The binder, a nanobody, covered a largely helical surface of its target, a reactive intermediate/imine deaminase. This surface combined a patch of aliphatic side chains with several charged and polar neighbours. All structures and outcomes described here were predicted by computation, and none was measured experimentally.

Target sequence: MSAKKTYDGPIAAAGAPYSPVVEANGLVFISGQIPLDPKSRTVVMGDIHEQTKQTLDNLLGALKAAGCGPEDVLKTTIFLTDIGHYGIVNTIYGEVFHTNPPARSAVQVAALPFNVLIEIEAVAVKPD

Starting nanobody sequence: EVQLVESGGGVVQPGGSLRLSCAASGFSVSDYAMYWYRQAAGIERELIAAISRGGIPDYVDSVKGRFTISRDNSENTMYLQMNSLRAEDTGLYYCARLALERVGGGYKFRFIWGQGTLVTVSS

Predicted structure:
């Protein structure tokens, strides 16, 4: 169908061995987003509320880079270091994904890069 | 115009109770996630409670079991019932609405804030 395309989102990979956004056959794969401030290029060191907002902003920016919006997302996976944060995360997440929401997993992991509290990856479909 | 107006703040002794109100206009409180924040002198605003679009409340640990967030859709008002108040609960209390807004072909989170209502817990 179509060749694999890769791009940067708001956070460039900067030579690391992954692509922020990968597209093929009408599908878009978004690498796990963490609460990195794209302007300062540093981790937002705030609480789960602040980190979830930044992570979702980065996800929305990566979707935009692929010509997608939140309505085009098919699946998300939420990685948390503390599942006790699920309620706050869910409240903020629902501001992005409240209408016809994507399929979802949310899981607790032992650790995330840079000691962040949350990471979110997504799969989307290109709009017509 | 979208506005939020807090009320119900005041001076209370430790162990006392207060109920804060957040009257909304220009939108329905049931259509958005709504929040209570607190700001002590010299400190950035901190989240203390949230209520989702579906009416599911959540709290930070420091207020769990003492504070209850709720809303009355018919009055378009969100509430914060504060019981067992402590000196460290003193601060300016804000309600907020978080929404995702379409901006320039993309999306951005936007907060709308009220002006705040002062709660002082002292003997």
């Amino acid at each position: 169908m179509s060749a694999k395309k890769t791009y940067d989102g708001p956070i460039a990979a900067a030579g690391a061995p992954y692509s922020p956004v990968v597209e093929a056959n009408g599908l878009v794969f978004i690498s796990g987003q963490i609460p990195l401030d794209p302007k300062s290029r540093t981790v937002v060191m705030g609480d789960i509320h602040e980190q979830t907002k930044q992570t979702l902003d980065n996800l929305l920016g990566a979707l935009k880079a692929a010509g997608c919006g939140p309505e085009d997302v098919l699946k998300t996976t939420i990685f948390l270091t503390d599942i006790g944060h699920y309620g706050i995360v869910n409240t903020i997440y629902g501001e992005v994904f409240h209408t016809n929401p994507p399929a979802r997993s949310a899981v607790q992991v032992a650790a995330l890069p840079f000691n962040v509290l949350i990471e979110i990856e997504a799969v989307a479909v290109k709009p017509d | 115009e979208v506005q939020l107006v807090e009320s119900g703040g005041g001076v209370v002794q430790p162990g006392g109770s207060l109920r804060l109100s957040c009257a909304a206009s220009g939108f329905s409180v049931s259509d958005y996630a709504m929040y209570w924040y607190r700001q002590a002198a010299g400190i950035e605003r901190e989240l203390i409670a949230a209520i989702s679009r579906g009416g599911i409340p959540d709290y930070v640990d420091s207020v769990k079991g003492r504070f209850t967030i709720s809303r009355d859709n018919s009055e378009n008002t969100m509430y914060l019932q504060m019981n067992s108040l402590r000196a460290e609960d003193t601060g300016l209390y804000y309600c907020a609405r978080l929404a995702l807004e379409r901006v320039g072909g993309g999306y951005k989170f936007r907060f709308i804030w009220g002006q705040g209502t002062l709660v002082t817990v002292s003997s």

Residues are numbered sequentially along each chain, not by an antibody scheme. At the start, the binder's CDR3 lay against target Lys53, Leu56, Leu60, Ile92 and Val96. CDR1 and CDR2 met the target stretch from Gly87 to His98, while CDR1 and the framework touched target His49.

## Variant 1: Y35H

Binder Tyr35, in CDR1, rested against target His49 and Thr91. The Y35H variant was predicted to bind worse, and the starting design remained the current lead. Histidine hydrogen-bonded to His49 but no longer reached Thr91. Although CDR3 gained contacts with target Ile92 and His49, these apparently did not make up for losing the larger ring.

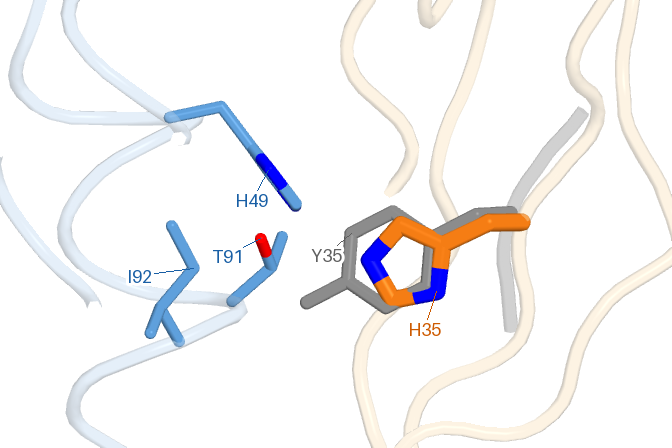
Y35H near target His49, Thr91 and Ile92, with the old side chain gray, the new one orange and target residues blue. Throughout, dashed lines are the polar contacts of just the one model drawn; the description keeps to bonds found in a majority of the models.

## Variant 2: G106K

Binder Gly106, in CDR3, only grazed target Lys64. G106K seemed not to matter for predicted binding and was not kept. Lysine made equally little contact, suggesting a peripheral position, although the backbone of binder Gly105 gained a hydrogen bond to Lys64.

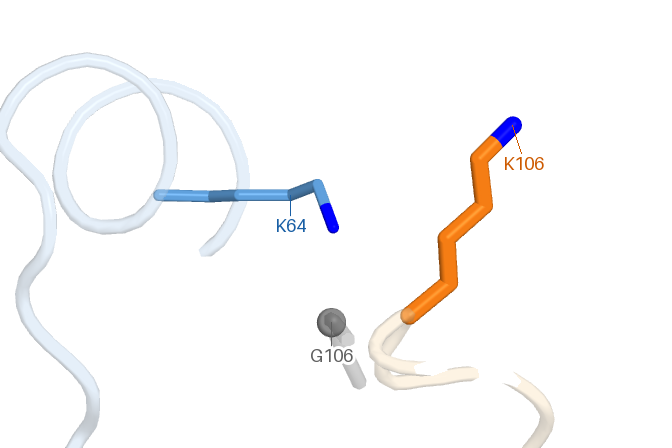
G106K beside target Lys64.

## Variant 3: D58N

Binder Asp58, in CDR2, lay against target Gly87 and Ile88 and hydrogen-bonded to their backbone. The modelled interaction benefited from D58N, which became the current lead. Asparagine touched both residues but bonded only to Gly87, and binder Tyr107 lost its hydrogen bond to target Glu71. The gain may have come from removing a negative charge, which is costly to shield from water.

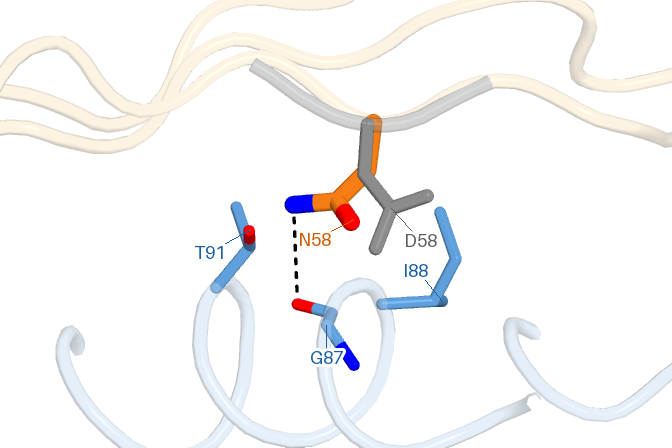
D58N with target Gly87, Ile88 and Thr91.

## Variant 4: F109L

Binder Phe109, in CDR3, contacted target Lys53, Leu56, Ile92 and Val96. The model indicated that F109L strengthened the interface, and the mutation was carried forward. Leucine kept these contacts except Ile92, which binder Leu98 picked up, and its backbone formed hydrogen bonds to target Lys53 and Asp57. The smaller hydrophobic side chain probably let the loop settle more favorably against the helices.

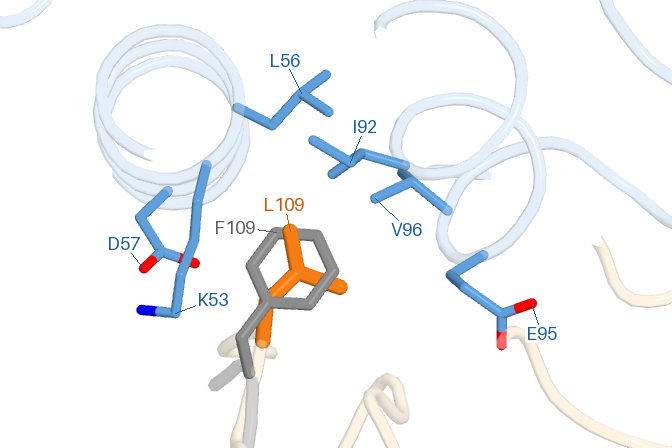
F109L among target Lys53, Leu56, Asp57, Ile92 and Val96.

## Variant 5: N58H

Binder Asn58 touched target Gly87 and Ile88, with a hydrogen bond to the Gly87 backbone. The N58H variant was expected to bind about as well as the current lead, so asparagine stayed. Histidine preserved those contacts and added a hydrogen bond to target Thr91, which evidently brought little net benefit.

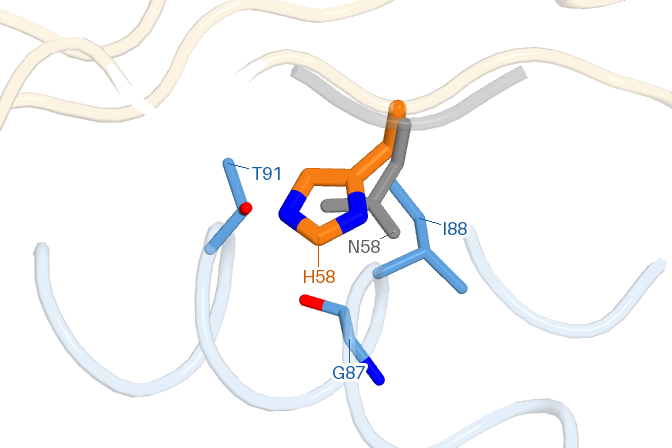
N58H with target Gly87, Ile88 and Thr91.

## Variant 6: A33Y

Binder Ala33, in CDR1, sat against target Glu95 and bonded to it through its own backbone. A33Y seemed to hurt predicted binding severely and was rejected. Tyrosine met target Thr91 and Gly94 instead, losing both links to Glu95. Nearby contacts with Thr91 were rearranged, and binder Asn58 lost its bond to target Gly87. The bulky ring likely disturbed a closely fitted region.

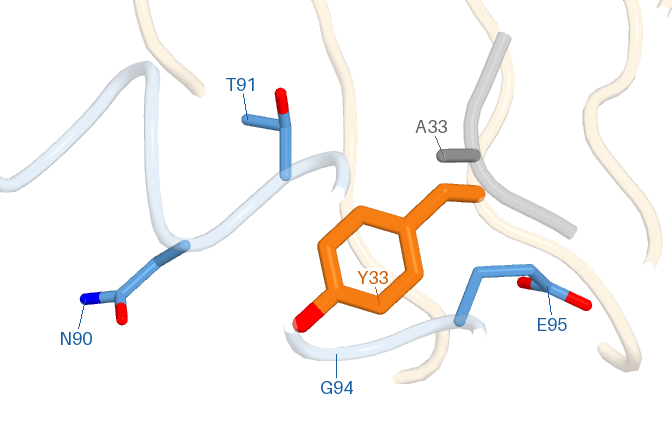
A33Y near target Asn90, Thr91, Gly94 and Glu95.

## Variant 7: G105Q

Binder Gly105, in CDR3, made marginal contact with target Lys64. The computed interaction was essentially unaffected by G105Q, which was set aside. Glutamine also stayed at the margin. Binder Gly104 lost a backbone hydrogen bond to Lys64, suggesting that this bond contributed little.

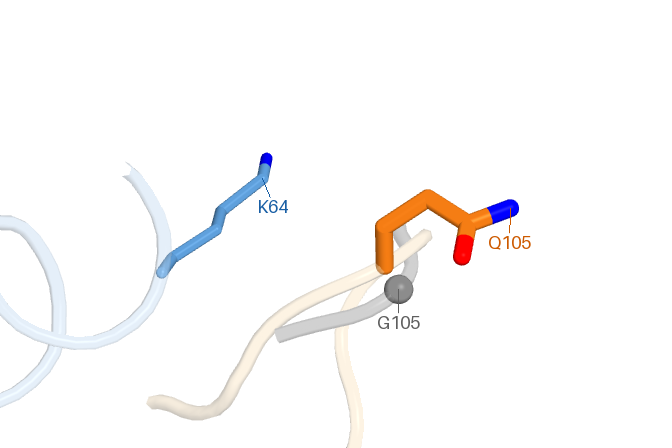
G105Q beside target Lys64.

## Variant 8: L100N

Binder Leu100, in CDR3, leaned on target Leu60 and Val96. In the model, L100N left the interface about as strong, and the current lead was unchanged. Asparagine retained only the Val96 contact, so reaching Leu60 from this position appeared dispensable.

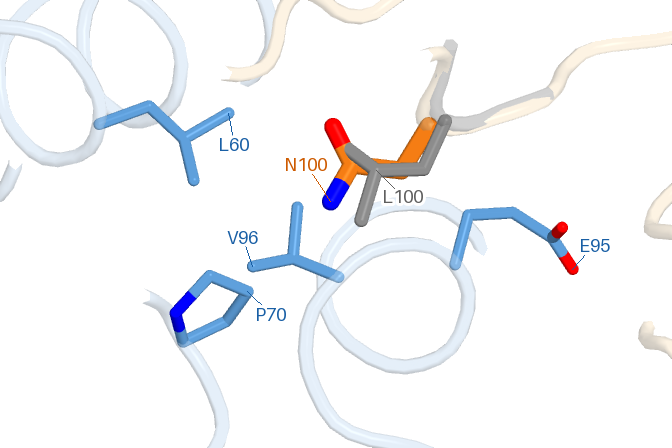
L100N near target Leu60, Pro70, Glu95 and Val96.

## Variant 9: L98N

Binder Leu98, in CDR3, packed against target Ile92 and Glu95. The L98N variant was predicted to bind worse and was dropped. Asparagine scarcely reached either residue, and its polar amide was probably a poor replacement for leucine beside the nonpolar Ile92.

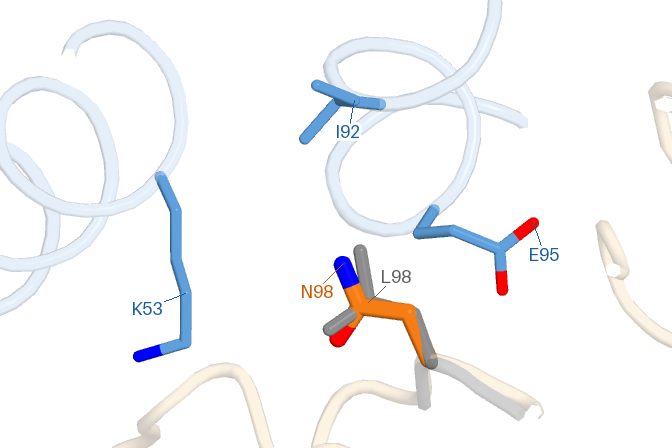
L98N with target Lys53, Ile92 and Glu95.

## Variant 10: S52G

Binder Ser52, in CDR2, contacted target Thr91. S52G made no evident difference to predicted binding and was not adopted. Glycine nearly lost that contact, while binder Asn58 gained a hydrogen bond to Thr91 and binder Lys108 met target Asp57. These adjustments may have offset a small loss.

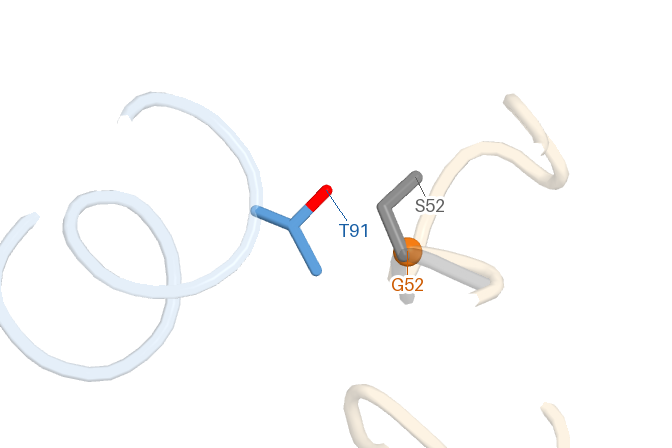
S52G beside target Thr91.

## Variant 11: L100F

Binder Leu100 still bridged target Leu60 and Val96. The modelled interaction suffered greatly with L100F, so leucine was retained. Phenylalanine kept both contacts and added target Pro70, so the contacts alone did not explain the result. Given the tolerance for asparagine, the position may have had a size limit.

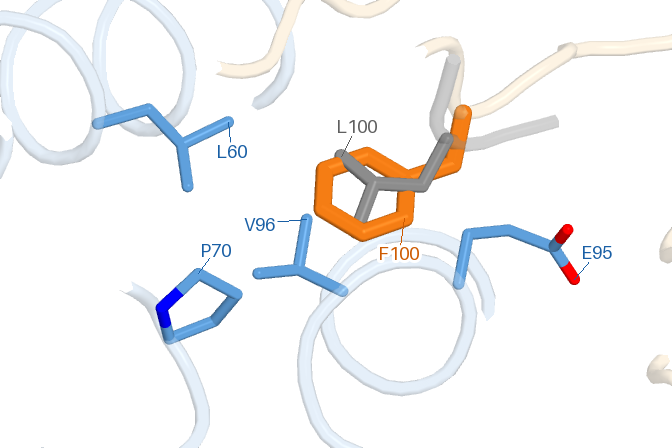
L100F near target Leu60, Pro70, Glu95 and Val96.

## Variant 12: L109I

Binder Leu109 nestled against target Lys53, Leu56 and Val96, with its backbone bonded to Lys53 and Asp57. According to the model, L109I weakened the interface, and it was not kept. Isoleucine preserved the packing and extended it to Asp57, but lost the hydrogen bond to Lys53. Branching closer to the backbone may have constrained the loop unfavorably.

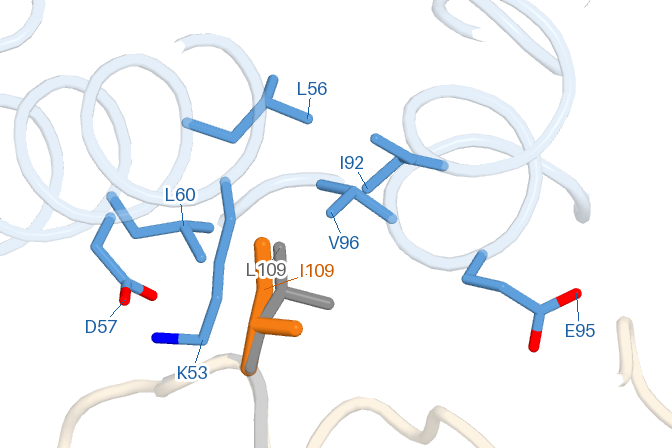
L109I among target Lys53, Leu56, Asp57 and Val96.

## Variant 13: Y107W

Binder Tyr107, in CDR3, covered target Leu60 and Pro70. The Y107W variant was computed to bind about as well, and tyrosine stayed. Tryptophan touched the same residues, suggesting that either aromatic ring suited this nonpolar spot.

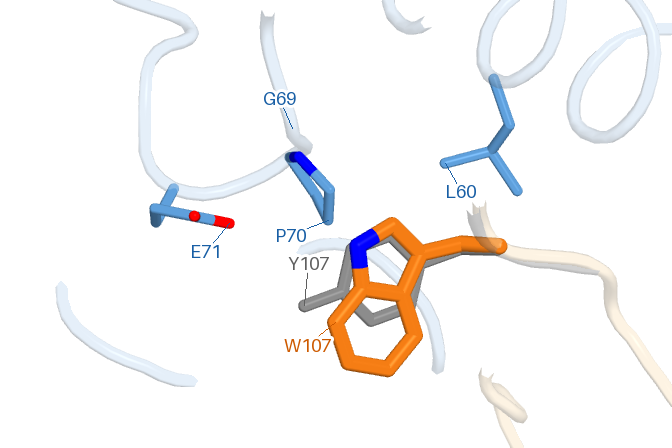
Y107W near target Leu60, Gly69, Pro70 and Glu71.

## Variant 14: I51S

Binder Ile51, in CDR2, only brushed target Thr91. I51S appeared neutral for predicted binding and was not carried forward. Serine was similarly remote, consistent with a position that had little direct role in the interface.

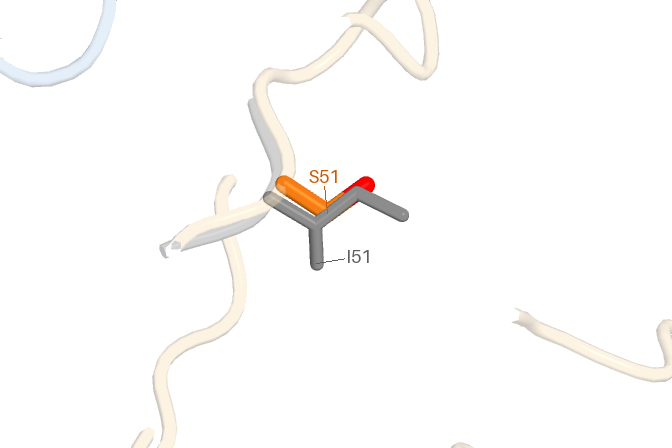
I51S, with no target residue close enough to be drawn.

## Variant 15: L109R

Binder Leu109 occupied the patch formed by target Lys53, Leu56 and Val96. The predicted interaction suffered heavily with L109R, and the current lead stood. The binder could not be placed reliably, so no new contacts could be assigned. A long, positive side chain was presumably ill suited to a hydrophobic site beside a lysine.

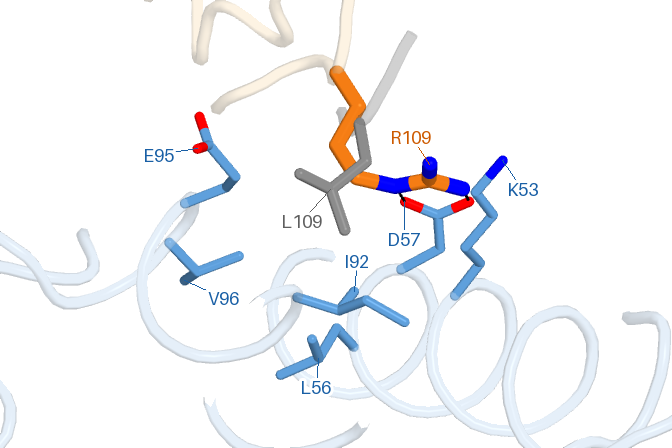
L109R with target Lys53, Leu56, Asp57, Ile92 and Val96.

## Variant 16: F111D

Binder Phe111, in CDR3, lay along target Lys53. The model showed F111D strengthening the interface, and this variant became the current lead. Aspartate kept the contact and formed a salt bridge with Lys53, which probably outweighed its proximity to negatively charged target Glu50. Elsewhere, binder Lys108 met target Asp57, while binder Leu47 and Leu100 lost contact with target His49 and Leu60, respectively. Binder Leu109 also lost its backbone bond to Lys53, which was thus apparently not essential.

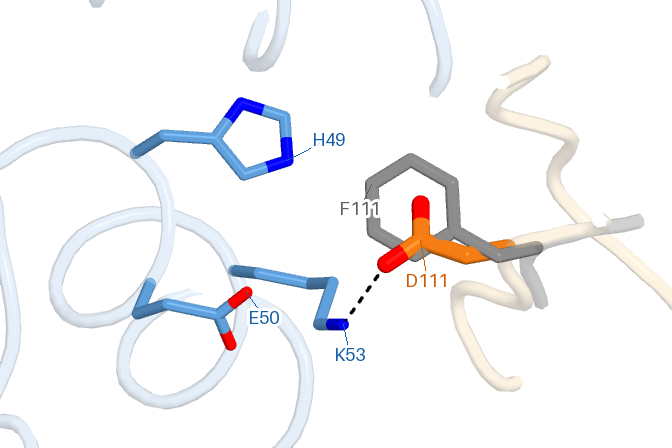
F111D near target His49, Glu50 and Lys53.

## Variant 17: L109S

Binder Leu109 still touched target Lys53, Leu56 and Val96 and kept its backbone bond to target Asp57. L109S seemed very harmful to predicted binding and was rejected. No dependable arrangement of the complex emerged. Serine was likely too small and polar to cover the hydrophobic patch.

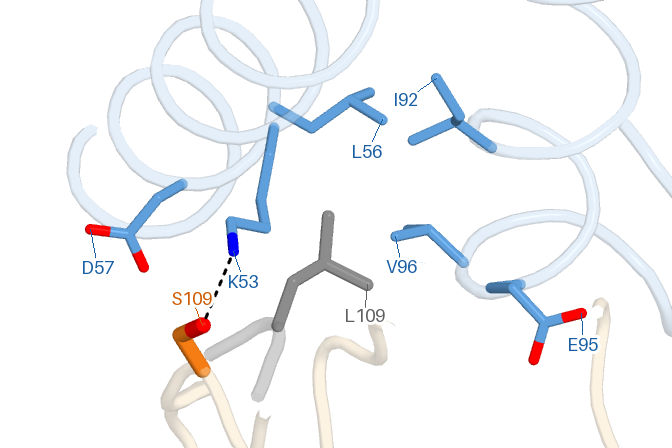
L109S with target Lys53, Leu56, Asp57, Ile92 and Val96.

## Variant 18: N58Q

Binder Asn58 remained against target Gly87 and Ile88, bonded to the Gly87 backbone. The modelled interaction was largely unaffected by N58Q, and asparagine was retained. Glutamine touched both residues without that hydrogen bond, supporting the inference that a neutral side chain mattered more here than any particular bond.

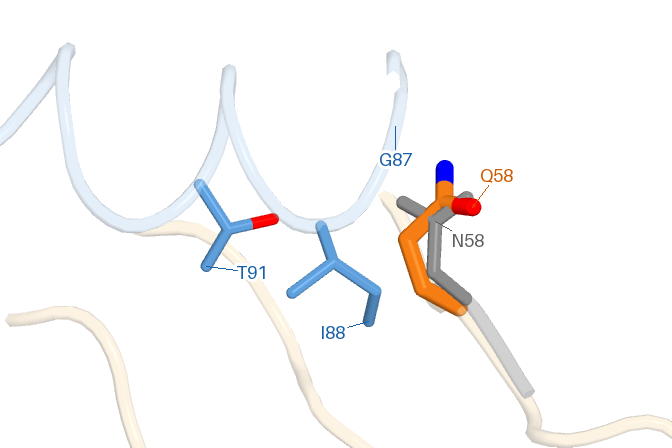
N58Q with target Gly87, Ile88 and Thr91.

## Final design and target preferences

The best design was variant 16, which combined D58N, F109L and F111D. It was predicted to bind far better than the starting nanobody, and its interface was modelled with confidence.

Final sequence: EVQLVESGGGVVQPGGSLRLSCAASGFSVSDYAMYWYRQAAGIERELIAAISRGGIPNYVDSVKGRFTISRDNSENTMYLQMNSLRAEDTGLYYCARLALERVGGGYKLRDIWGQGTLVTVSS

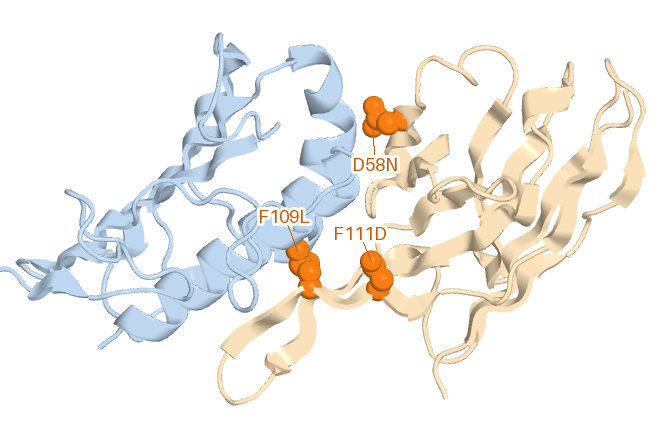
The final complex, with the target pale blue, the binder pale orange and side chains that differ from the start as orange spheres.

The predictions favored aliphatic side chains on the target's hydrophobic patch. At binder position 109, facing target Leu56 and Val96, leucine outperformed phenylalanine and isoleucine, while arginine and serine fared far worse. At binder position 98, beside target Ile92, leucine was preferred to asparagine.

Around that patch, they favored aspartate at binder position 111 to pair with target Lys53, an uncharged polar residue at 58 against target Gly87 and Ile88, and tyrosine over histidine at 35 beside target His49. Binder positions 51, 52, 105, 106 and 107 tolerated the single mutation tried at each.

The predictions also argued against adding aromatic bulk at binder position 33, where alanine allowed a backbone bond to target Glu95, and at 100, where leucine or asparagine sufficed beside target Val96. Overall, matching side-chain size, shape and charge to the local surface served predicted binding better than simply adding contacts.